The target was a GIY-YIG nuclease family protein from Mycobacteriales: MTAGPVDLSTFAGWLTFAELADTSVPRDAGVYVIVRPTDDPPQFRPDAPYRGDAPLPLTDLHARWVVGERLVYIGMASLGAKRDGLHRRLRQFRRYGEGHAARHSGGRRIFQLADHTGLLVAWRVTDDTEARNTERAMIAAFQTHYGVRPFANDAD

The starting design was a 68-residue minibinder: MRSSSEELRIMREAVAEFEREVSDPDLDMILLWYFYHRAMRKVGDNRRLRARLEELEERAVERIERRQ

Computed backbone of the complex, before any changes:
Amino acid sequence: MTAGPVDLSTFAGWLTFAELADTSVPRDAGVYVIVRPTDDPPQFRPDAPYRGDAPLPLTDLHARWVVGERLVYIGMASLGAKRDGLHRRLRQFRRYGEGHAARHSGGRRIFQLADHTGLLVAWRVTDDTEARNTERAMIAAFQTHYGVRPFANDAD
Amino acid sequence: MRSSSEELRIMREAVAEFEREVSDPDLDMILLWYFYHRAMRKVGDNRRLRARLEELEERAVERIERRQ
Repeated sequence: MTAGPVDLSTFAGWLTFAELADTSVPRDAGVYVIVRPTDDPPQFRPDAPYRGDAPLPLTDLHARWVVGERLVYIGMASLGAKRDGLHRRLRQFRRYGEGHAARHSGGRRIFQLADHTGLLVAWRVTDDTEARNTERAMIAAFQTHYGVRPFANDAD
Repeated sequence: MRSSSEELRIMREAVAEFEREVSDPDLDMILLWYFYHRAMRKVGDNRRLRARLEELEERAVERIERRQ
């Protein structure tokens, strides 16, 4: 079972966080996902590469893990005042994981995965007015199937 | 700087690598998307080589879906 409740067949990108630095990420609004390319049980680090936030307890990380699901995060990017959409949002995500002065709430759990360097980023461009609703629909589909939000998505 | 013949050689190598990657019997859809998109980035806008990658990807999708 490699396809989950969210259809990813139309997503572009499919590259690691490190590869984002050398790739033209669209400046459009859209949605994005973080996908783990293995079904292996997770291992978590007690520390994290990011700054400005305390690492989460390992018990909390294990409690949030969604067994059997490769999709670990669903996000969106609005176009924003600088019209840099997905490009800016994914750069922030990458830089947070590299320990720069950046913040990304989804990154707290993501970057405590021992294999986070192998995680894949993919995106789908949307109209600016549709990005938030598309993200909500994707999270709702995930919740209908699993009864919970994705591993790295906070309750709000 | 690369010559146009060196660029074509790199593109052809990317297609050959993809062909080897998709012959793996353990290939799944997530890895296929990773390998496919990586190959497409290396091939750029070369129409013939993109068409070859599309063909290989379609065949790989069919094989994976038959196993599910």

The site on the target combined a loop running from Leu8 to Leu15, strand residues Val35 and Leu120, loop residues Pro37 and Arg70, and Glu19 on a helix. The binder met it mainly through its second helix, where Ile30, Trp33 and His37 gathered around target Trp14. The structures and outcomes described here were all computed, and no affinity was measured. Each mutant of the binder was compared with the template, the best design up to that point.

The first mutant carried p.Trp33Tyr, and its predicted binding was stronger than that of the starting design. Trp33, on helix 2, had rested against target Leu8, Ser9 and Trp14, and tyrosine kept the same partners. The smaller ring may have fitted this loop more comfortably while still offering a flat aromatic face. This mutant became the template.

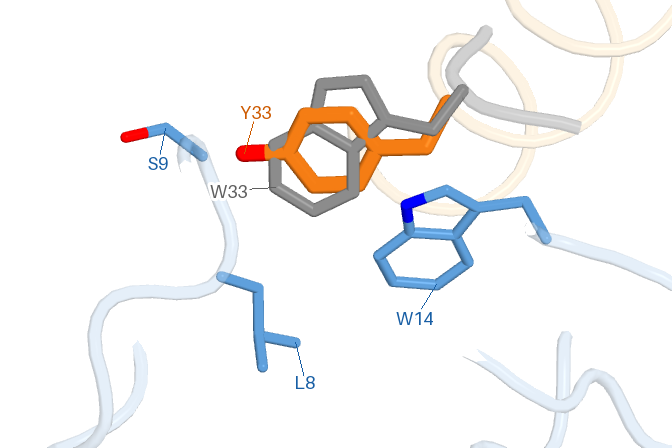
The p.Trp33Tyr substitution beside target Leu8, Ser9 and Trp14, with the old side chain gray, the new one orange and target residues blue. Each close-up shows one of several predicted models, with close polar atoms joined by dashes; the text follows the consensus of the predictions, so the two can differ.

With p.Arg47Glu, predicted binding was essentially unchanged. Position 47 lay on helix 3, and neither side chain held a lasting contact with the target, which probably explained why reversing the charge mattered so little. The template was kept.

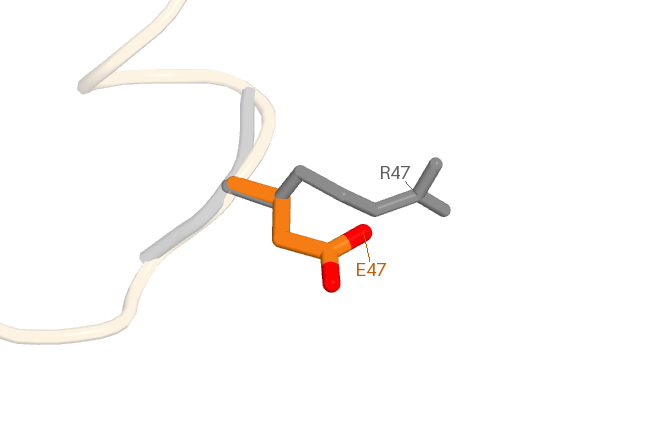
The p.Arg47Glu substitution, with no target residue near enough to draw.

A mutant combining p.Ser23Ala, p.Tyr34Arg and p.Phe35Asp was predicted to bind more tightly. On helix 2, Tyr34 had hydrogen-bonded to target Glu19 and leaned on target Leu120; arginine gave up the hydrogen bond but still lay against the leucine. Its long aliphatic stem could cover a nonpolar surface, and its charge may have suited the neighborhood of Glu19. Binder positions 23, on helix 1, and 35, on helix 2, engaged the target neither before nor after. The gain could not be assigned to any one substitution, and all three entered the template.

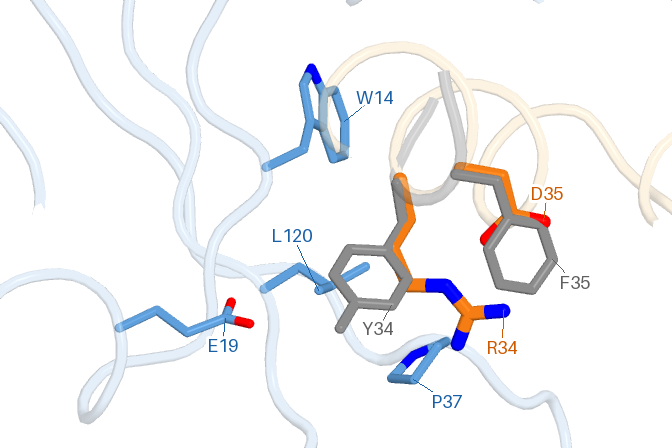
The p.Tyr34Arg and p.Phe35Asp substitutions near target Trp14, Glu19, Pro37 and Leu120.

Predicted binding was far weaker with p.Ile30Met, p.His37Leu and p.Arg41Trp, all on helix 2. In the template, Ile30 nestled among target Trp14, Val35, Pro37 and Arg70, while His37 touched target Ala12 and Trp14. Arg41 lay along target Leu15 and hydrogen-bonded to the backbone of Gly13. The mutant could not be placed reliably on the target, so its own contacts were unknown. Larger or more hydrophobic side chains may have been poor replacements for a compact branched residue and polar groups facing a loop. The template stood.

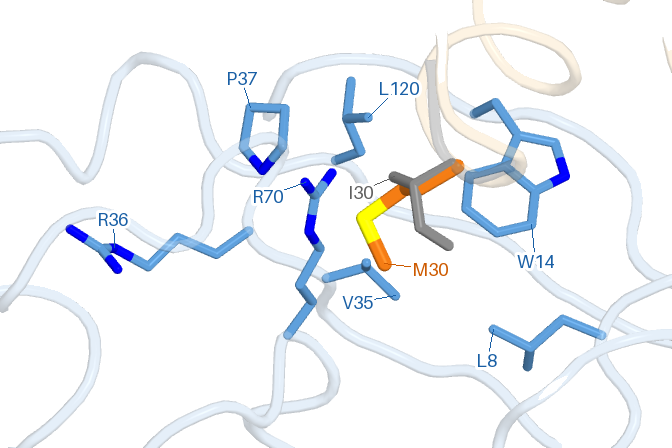
The p.Ile30Met substitution, overlaid on the template's pose, near target Trp14, Val35, Pro37 and Arg70.

The set p.Tyr33Ala, p.Arg34Phe and p.His37Ile scored far below the template and was discarded. No dependable complex emerged. Alanine removed the ring that had covered target Leu8, Ser9 and Trp14, phenylalanine removed the charge beside target Leu120, and isoleucine replaced the flat imidazole against target Ala12 and Trp14. Stripping rings from both positions 33 and 37 plausibly left Trp14 poorly covered.

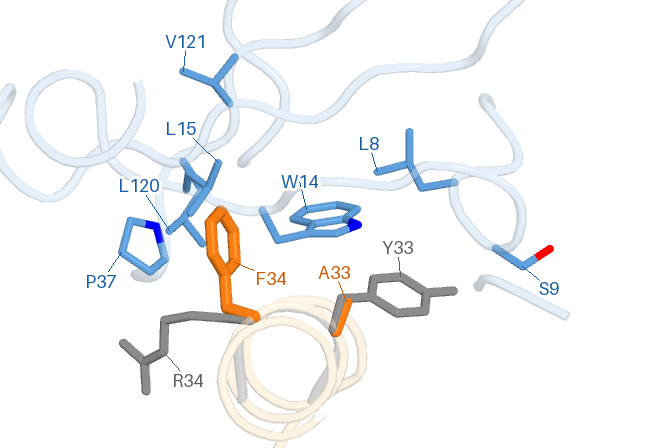
The p.Tyr33Ala and p.Arg34Phe substitutions, superposed on the template's pose, with target Leu8, Ser9, Trp14 and Leu120.

Together, p.Arg34Glu, p.Arg41Gln and p.Glu65Lys were computed to be highly unfavorable. The binder's placement became uncertain, and the template stayed. Glutamate at 34 offered a shorter stem to target Leu120 and might have been repelled by target Glu19. Glutamine at 41 could still donate a hydrogen bond, but perhaps lacked arginine's reach toward the target's Gly13 backbone. Glu65, on helix 3, had held no stable contact.

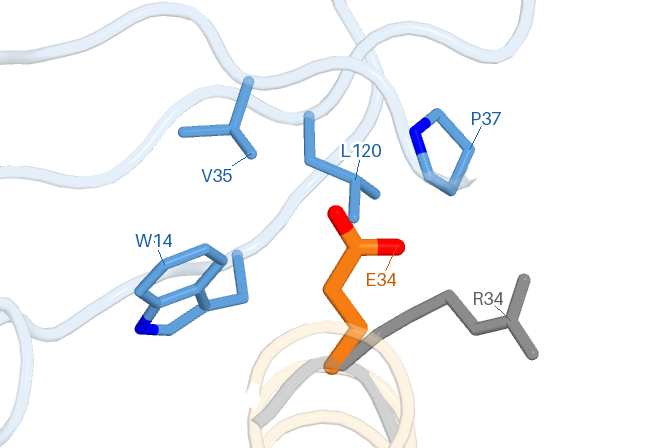
The p.Arg34Glu substitution, set on the template's pose, near target Trp14, Val35, Pro37 and Leu120.

The next mutant, with p.Ile30Gly, p.Arg38Asn and p.Gln68Val, was predicted to bind much more weakly. It had no well-defined position on the target and was dropped. Glycine left no side chain for the patch around target Trp14 and Val35, and it tends to destabilize helices. Arg38, also on helix 2, had formed a salt bridge with target Glu19 that a short, neutral asparagine could not reproduce. The terminal Gln68 had no persistent partner in this template, making the other two changes the likelier causes.

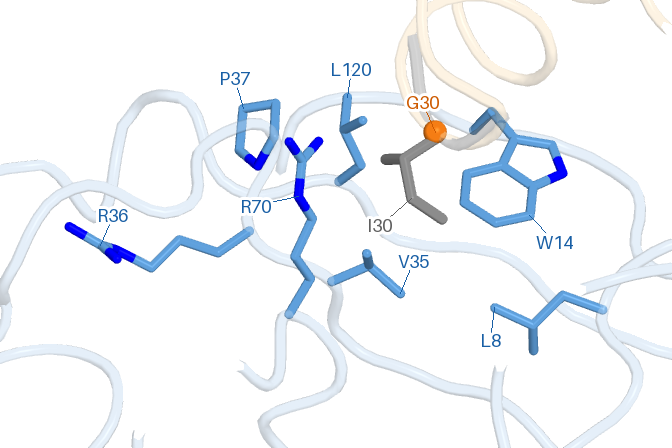
The p.Ile30Gly substitution, overlaid on the template's pose, among target Trp14, Val35, Pro37 and Arg70.

For p.Arg34Leu, p.His37Leu and p.Arg41Phe, predicted binding was far weaker, and the template remained. The modelled complex was too uncertain to interpret. The original side chains had met target Leu120, Ala12 and Trp14, and Gly13 and Leu15, respectively. Their nonpolar replacements could not hydrogen-bond, so the link to the target's Gly13 backbone was no longer possible. Exposed loop backbone generally needs polar partners, and covering it with hydrocarbon may have been costly.

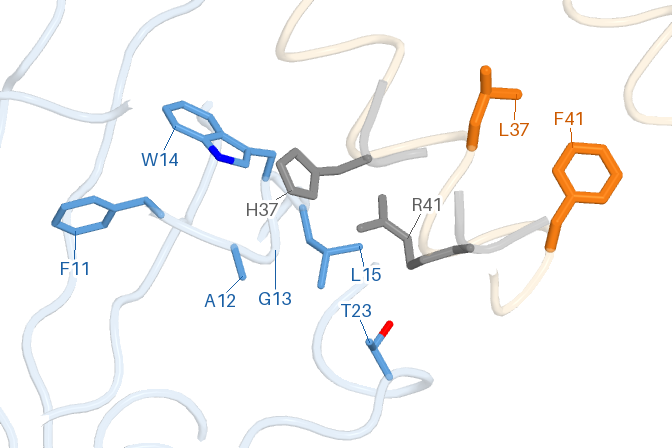
The p.His37Leu and p.Arg41Phe substitutions, placed on the template's pose, along target Phe11 to Leu15.

The combination of p.Glu21Gln, p.Glu57Tyr and p.Arg67Ala scored above the template and replaced it. Position 21 lay on helix 1, and positions 57 and 67 on helix 3. None held a steady contact with the target before or after, so the contacts did not explain the gain. An indirect effect on the binder's fold or surface charge was possible.

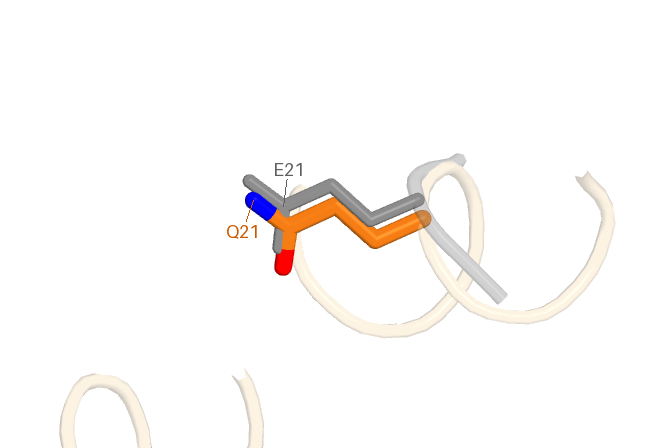
The p.Glu21Gln substitution, with no target residue within drawing range.

On this new template, p.Arg47Glu scored about level and was not adopted. As before, neither arginine nor glutamate at this helix 3 position engaged the target, suggesting that the interface was indifferent to its charge.

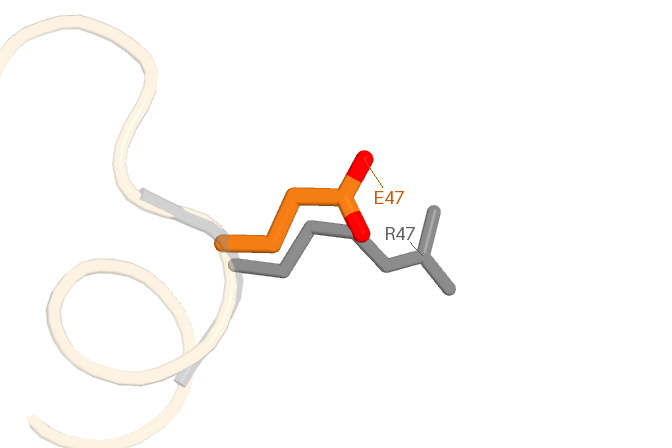
The p.Arg47Glu substitution, with no target residue close enough to appear.

Introducing p.Asp28Ala, p.Leu31Ser and p.Arg38Tyr made predicted binding much weaker. Asp28, in the loop before helix 2, had paired with target Arg70, Leu31 had rested on target Pro37, and Arg38 had paired with target Glu19. None of the replacements kept a contact, and the interface rearranged. Binder Asp24 took over the salt bridge with Arg70 but came close to the like charge of target Asp39. Binder Leu27 settled on Pro37, while Ile30 lost touch with target Trp14. The new contacts apparently did not make up for the old ones, and the template was retained.

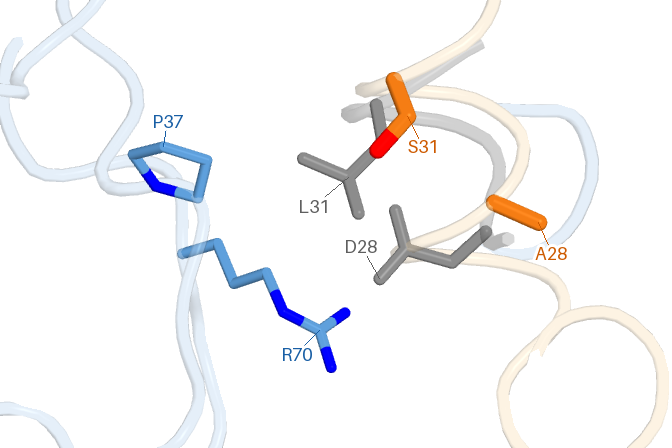
The p.Asp28Ala and p.Leu31Ser substitutions beside target Pro37 and Arg70.

A mutant bearing p.Asp28Phe, p.His37Leu and p.Glu65Thr scored far below the template and was set aside. It yielded no trustworthy binding geometry. Phenylalanine could not form Asp28's salt bridge with target Arg70. In this template, His37 hydrogen-bonded to the backbone of target Phe11 as well as touching Ala12 and Trp14, and leucine had no group for that bond. Glu65 had only grazed target Met1 and probably mattered less.

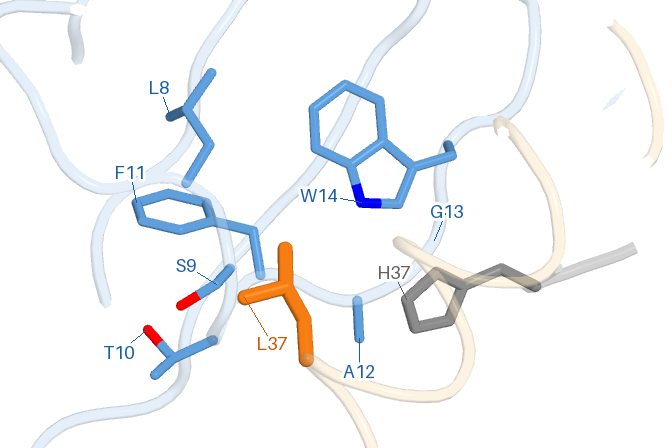
The p.His37Leu substitution, superposed on the template's pose, near target Phe11, Ala12, Gly13 and Trp14.

With p.Tyr33Met, p.Glu65Asp and p.Gln68Glu, the binder was predicted to bind more weakly, so the template stayed. Methionine still met target Ser9 and Trp14 but lost Leu8, suggesting that a flexible chain covered this patch less fully than a ring. Near the binder's C terminus, the faint contacts of Glu65 with target Met1 and of Gln68 with target Ala3 also disappeared, and these losses may have contributed.

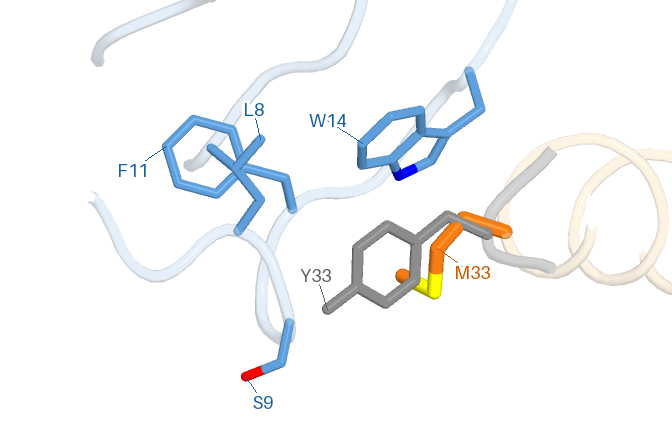
The p.Tyr33Met substitution with target Leu8, Ser9, Phe11 and Trp14.

The substitutions p.Leu31Ala, p.Arg34Glu and p.Arg41Glu were jointly computed to be very unfavorable and were not kept. No convincing arrangement of the two chains was found. Alanine shortened the side chain that had reached target Pro37, and the glutamates reversed the charges beside target Leu120 and Leu15. A carboxylate at 41 could not donate a hydrogen bond to the target's Gly13 backbone, and this face of the helix may have become too acidic to lie near target Glu19.

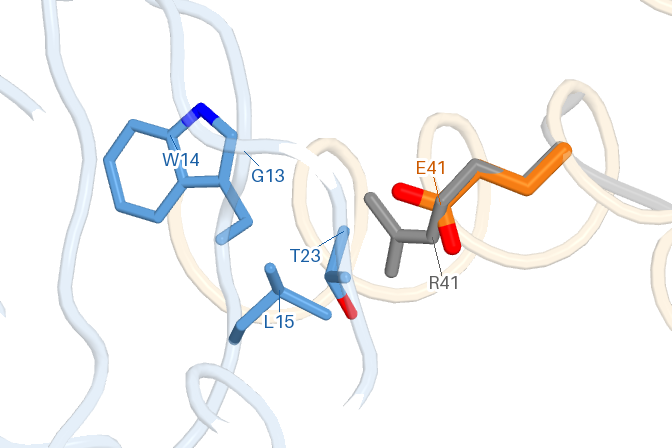
The p.Arg41Glu substitution, overlaid on the template's pose, near target Gly13, Trp14 and Leu15.

Predicted binding was much weaker for p.Ile30Asp, p.Tyr33Met and p.Arg41Lys, leaving the template in place. The docking of this mutant was unreliable. Aspartate put a charge where isoleucine had met target Trp14, Val35 and Arg70, and burying it probably cost more than pairing with the arginine could repay. Methionine again removed the ring from target Leu8, Ser9 and Trp14, while lysine kept the charge at 41 but offered fewer ways to hydrogen-bond to target Gly13.

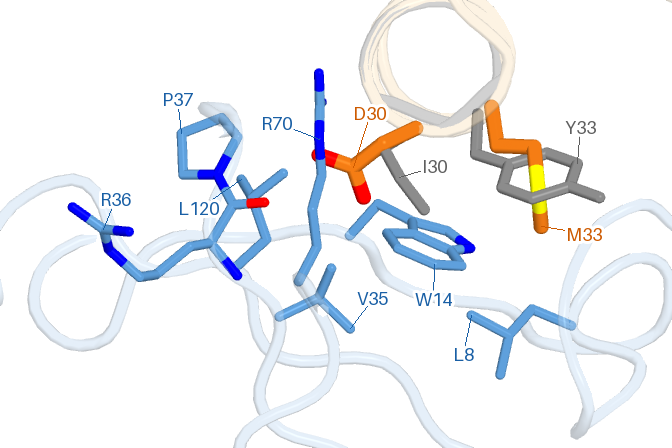
The p.Ile30Asp and p.Tyr33Met substitutions, set on the template's pose, with target Leu8, Trp14, Val35 and Arg70.

On its own, p.His37Leu scored far below the template and was rejected. This one substitution was enough to leave the binder without a credible position on the target. Histidine had laid a flat ring against target Ala12 and Trp14 while hydrogen-bonding to the Phe11 backbone, and branched, nonpolar leucine offered neither the shape nor the polarity. The same loss might have accounted for the earlier mutants containing Leu37, so they said little about their other substitutions.

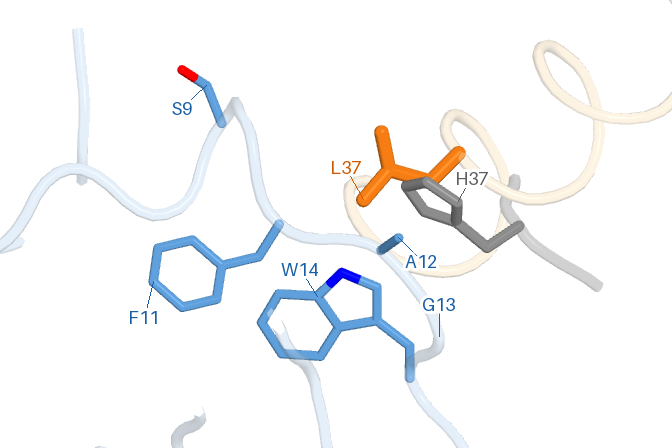
The p.His37Leu substitution beside target Ser9, Phe11, Ala12, Gly13 and Trp14.

The mutant with p.Ile30Gly, p.Arg34Trp and p.His37Ile was predicted to bind far more weakly and was not carried forward. Its orientation on the target was unresolved. Glycine withdrew the packing against target Trp14 and Val35, and tryptophan put a bulky ring where arginine had met target Leu120. Isoleucine, like leucine, could not hydrogen-bond to the target's Phe11 backbone, so tryptophan was not necessarily to blame.

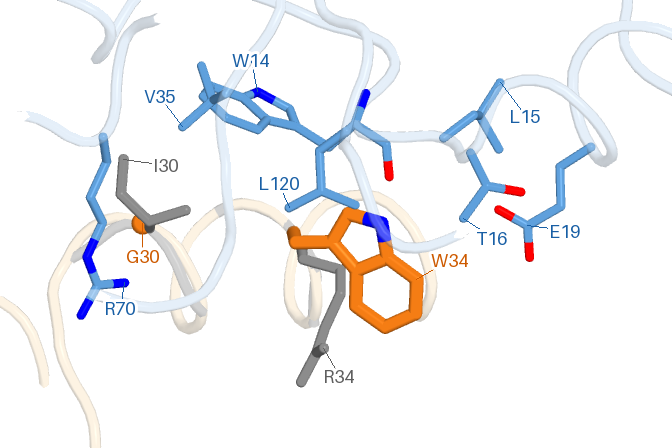
The p.Ile30Gly and p.Arg34Trp substitutions, placed on the template's pose, near target Trp14, Glu19, Val35 and Leu120.

The best design overall carried p.Glu21Gln, p.Ser23Ala, p.Trp33Tyr, p.Tyr34Arg, p.Phe35Asp, p.Glu57Tyr and p.Arg67Ala. It was predicted to bind far more tightly than the starting design, with a confidently modelled interface. Its sequence was: MRSSSEELRIMREAVAEFERQVADPDLDMILLYRDYHRAMRKVGDNRRLRARLEELYERAVERIERAQ

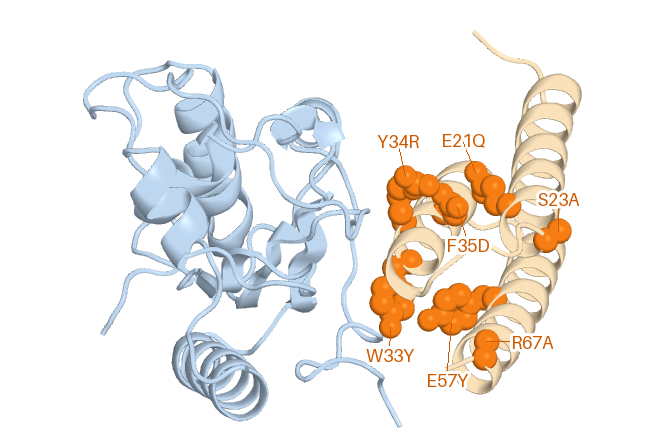
The whole final complex, with the target pale blue, the binder pale orange and side chains that differ from the start as orange spheres.

For this target, the predictions favored a helix that surrounded Trp14 with binder positions 30, 33 and 37. The clearest preferences, each tested alone, were for histidine over leucine at 37, beside the target's Phe11 backbone, and tyrosine over tryptophan at 33, against target Leu8 and Ser9. Evidence from combined substitutions pointed to a branched hydrophobic residue at 30 for target Val35, and leucine at 31 for target Pro37. It also favored charged residues around that core: Asp28 for target Arg70, Arg38 for target Glu19, Arg34 along target Leu120, and Arg41 for the target's Gly13 backbone and Leu15.

The changes to avoid, by these predictions, were aliphatic residues at 37 and, less certainly, glycine or aspartate at 30, loss of the ring at 33, acidic residues at 34 or 41, and removal of the salt bridges. Making the interface more hydrophobic brought no predicted benefit when it cost these polar side chains.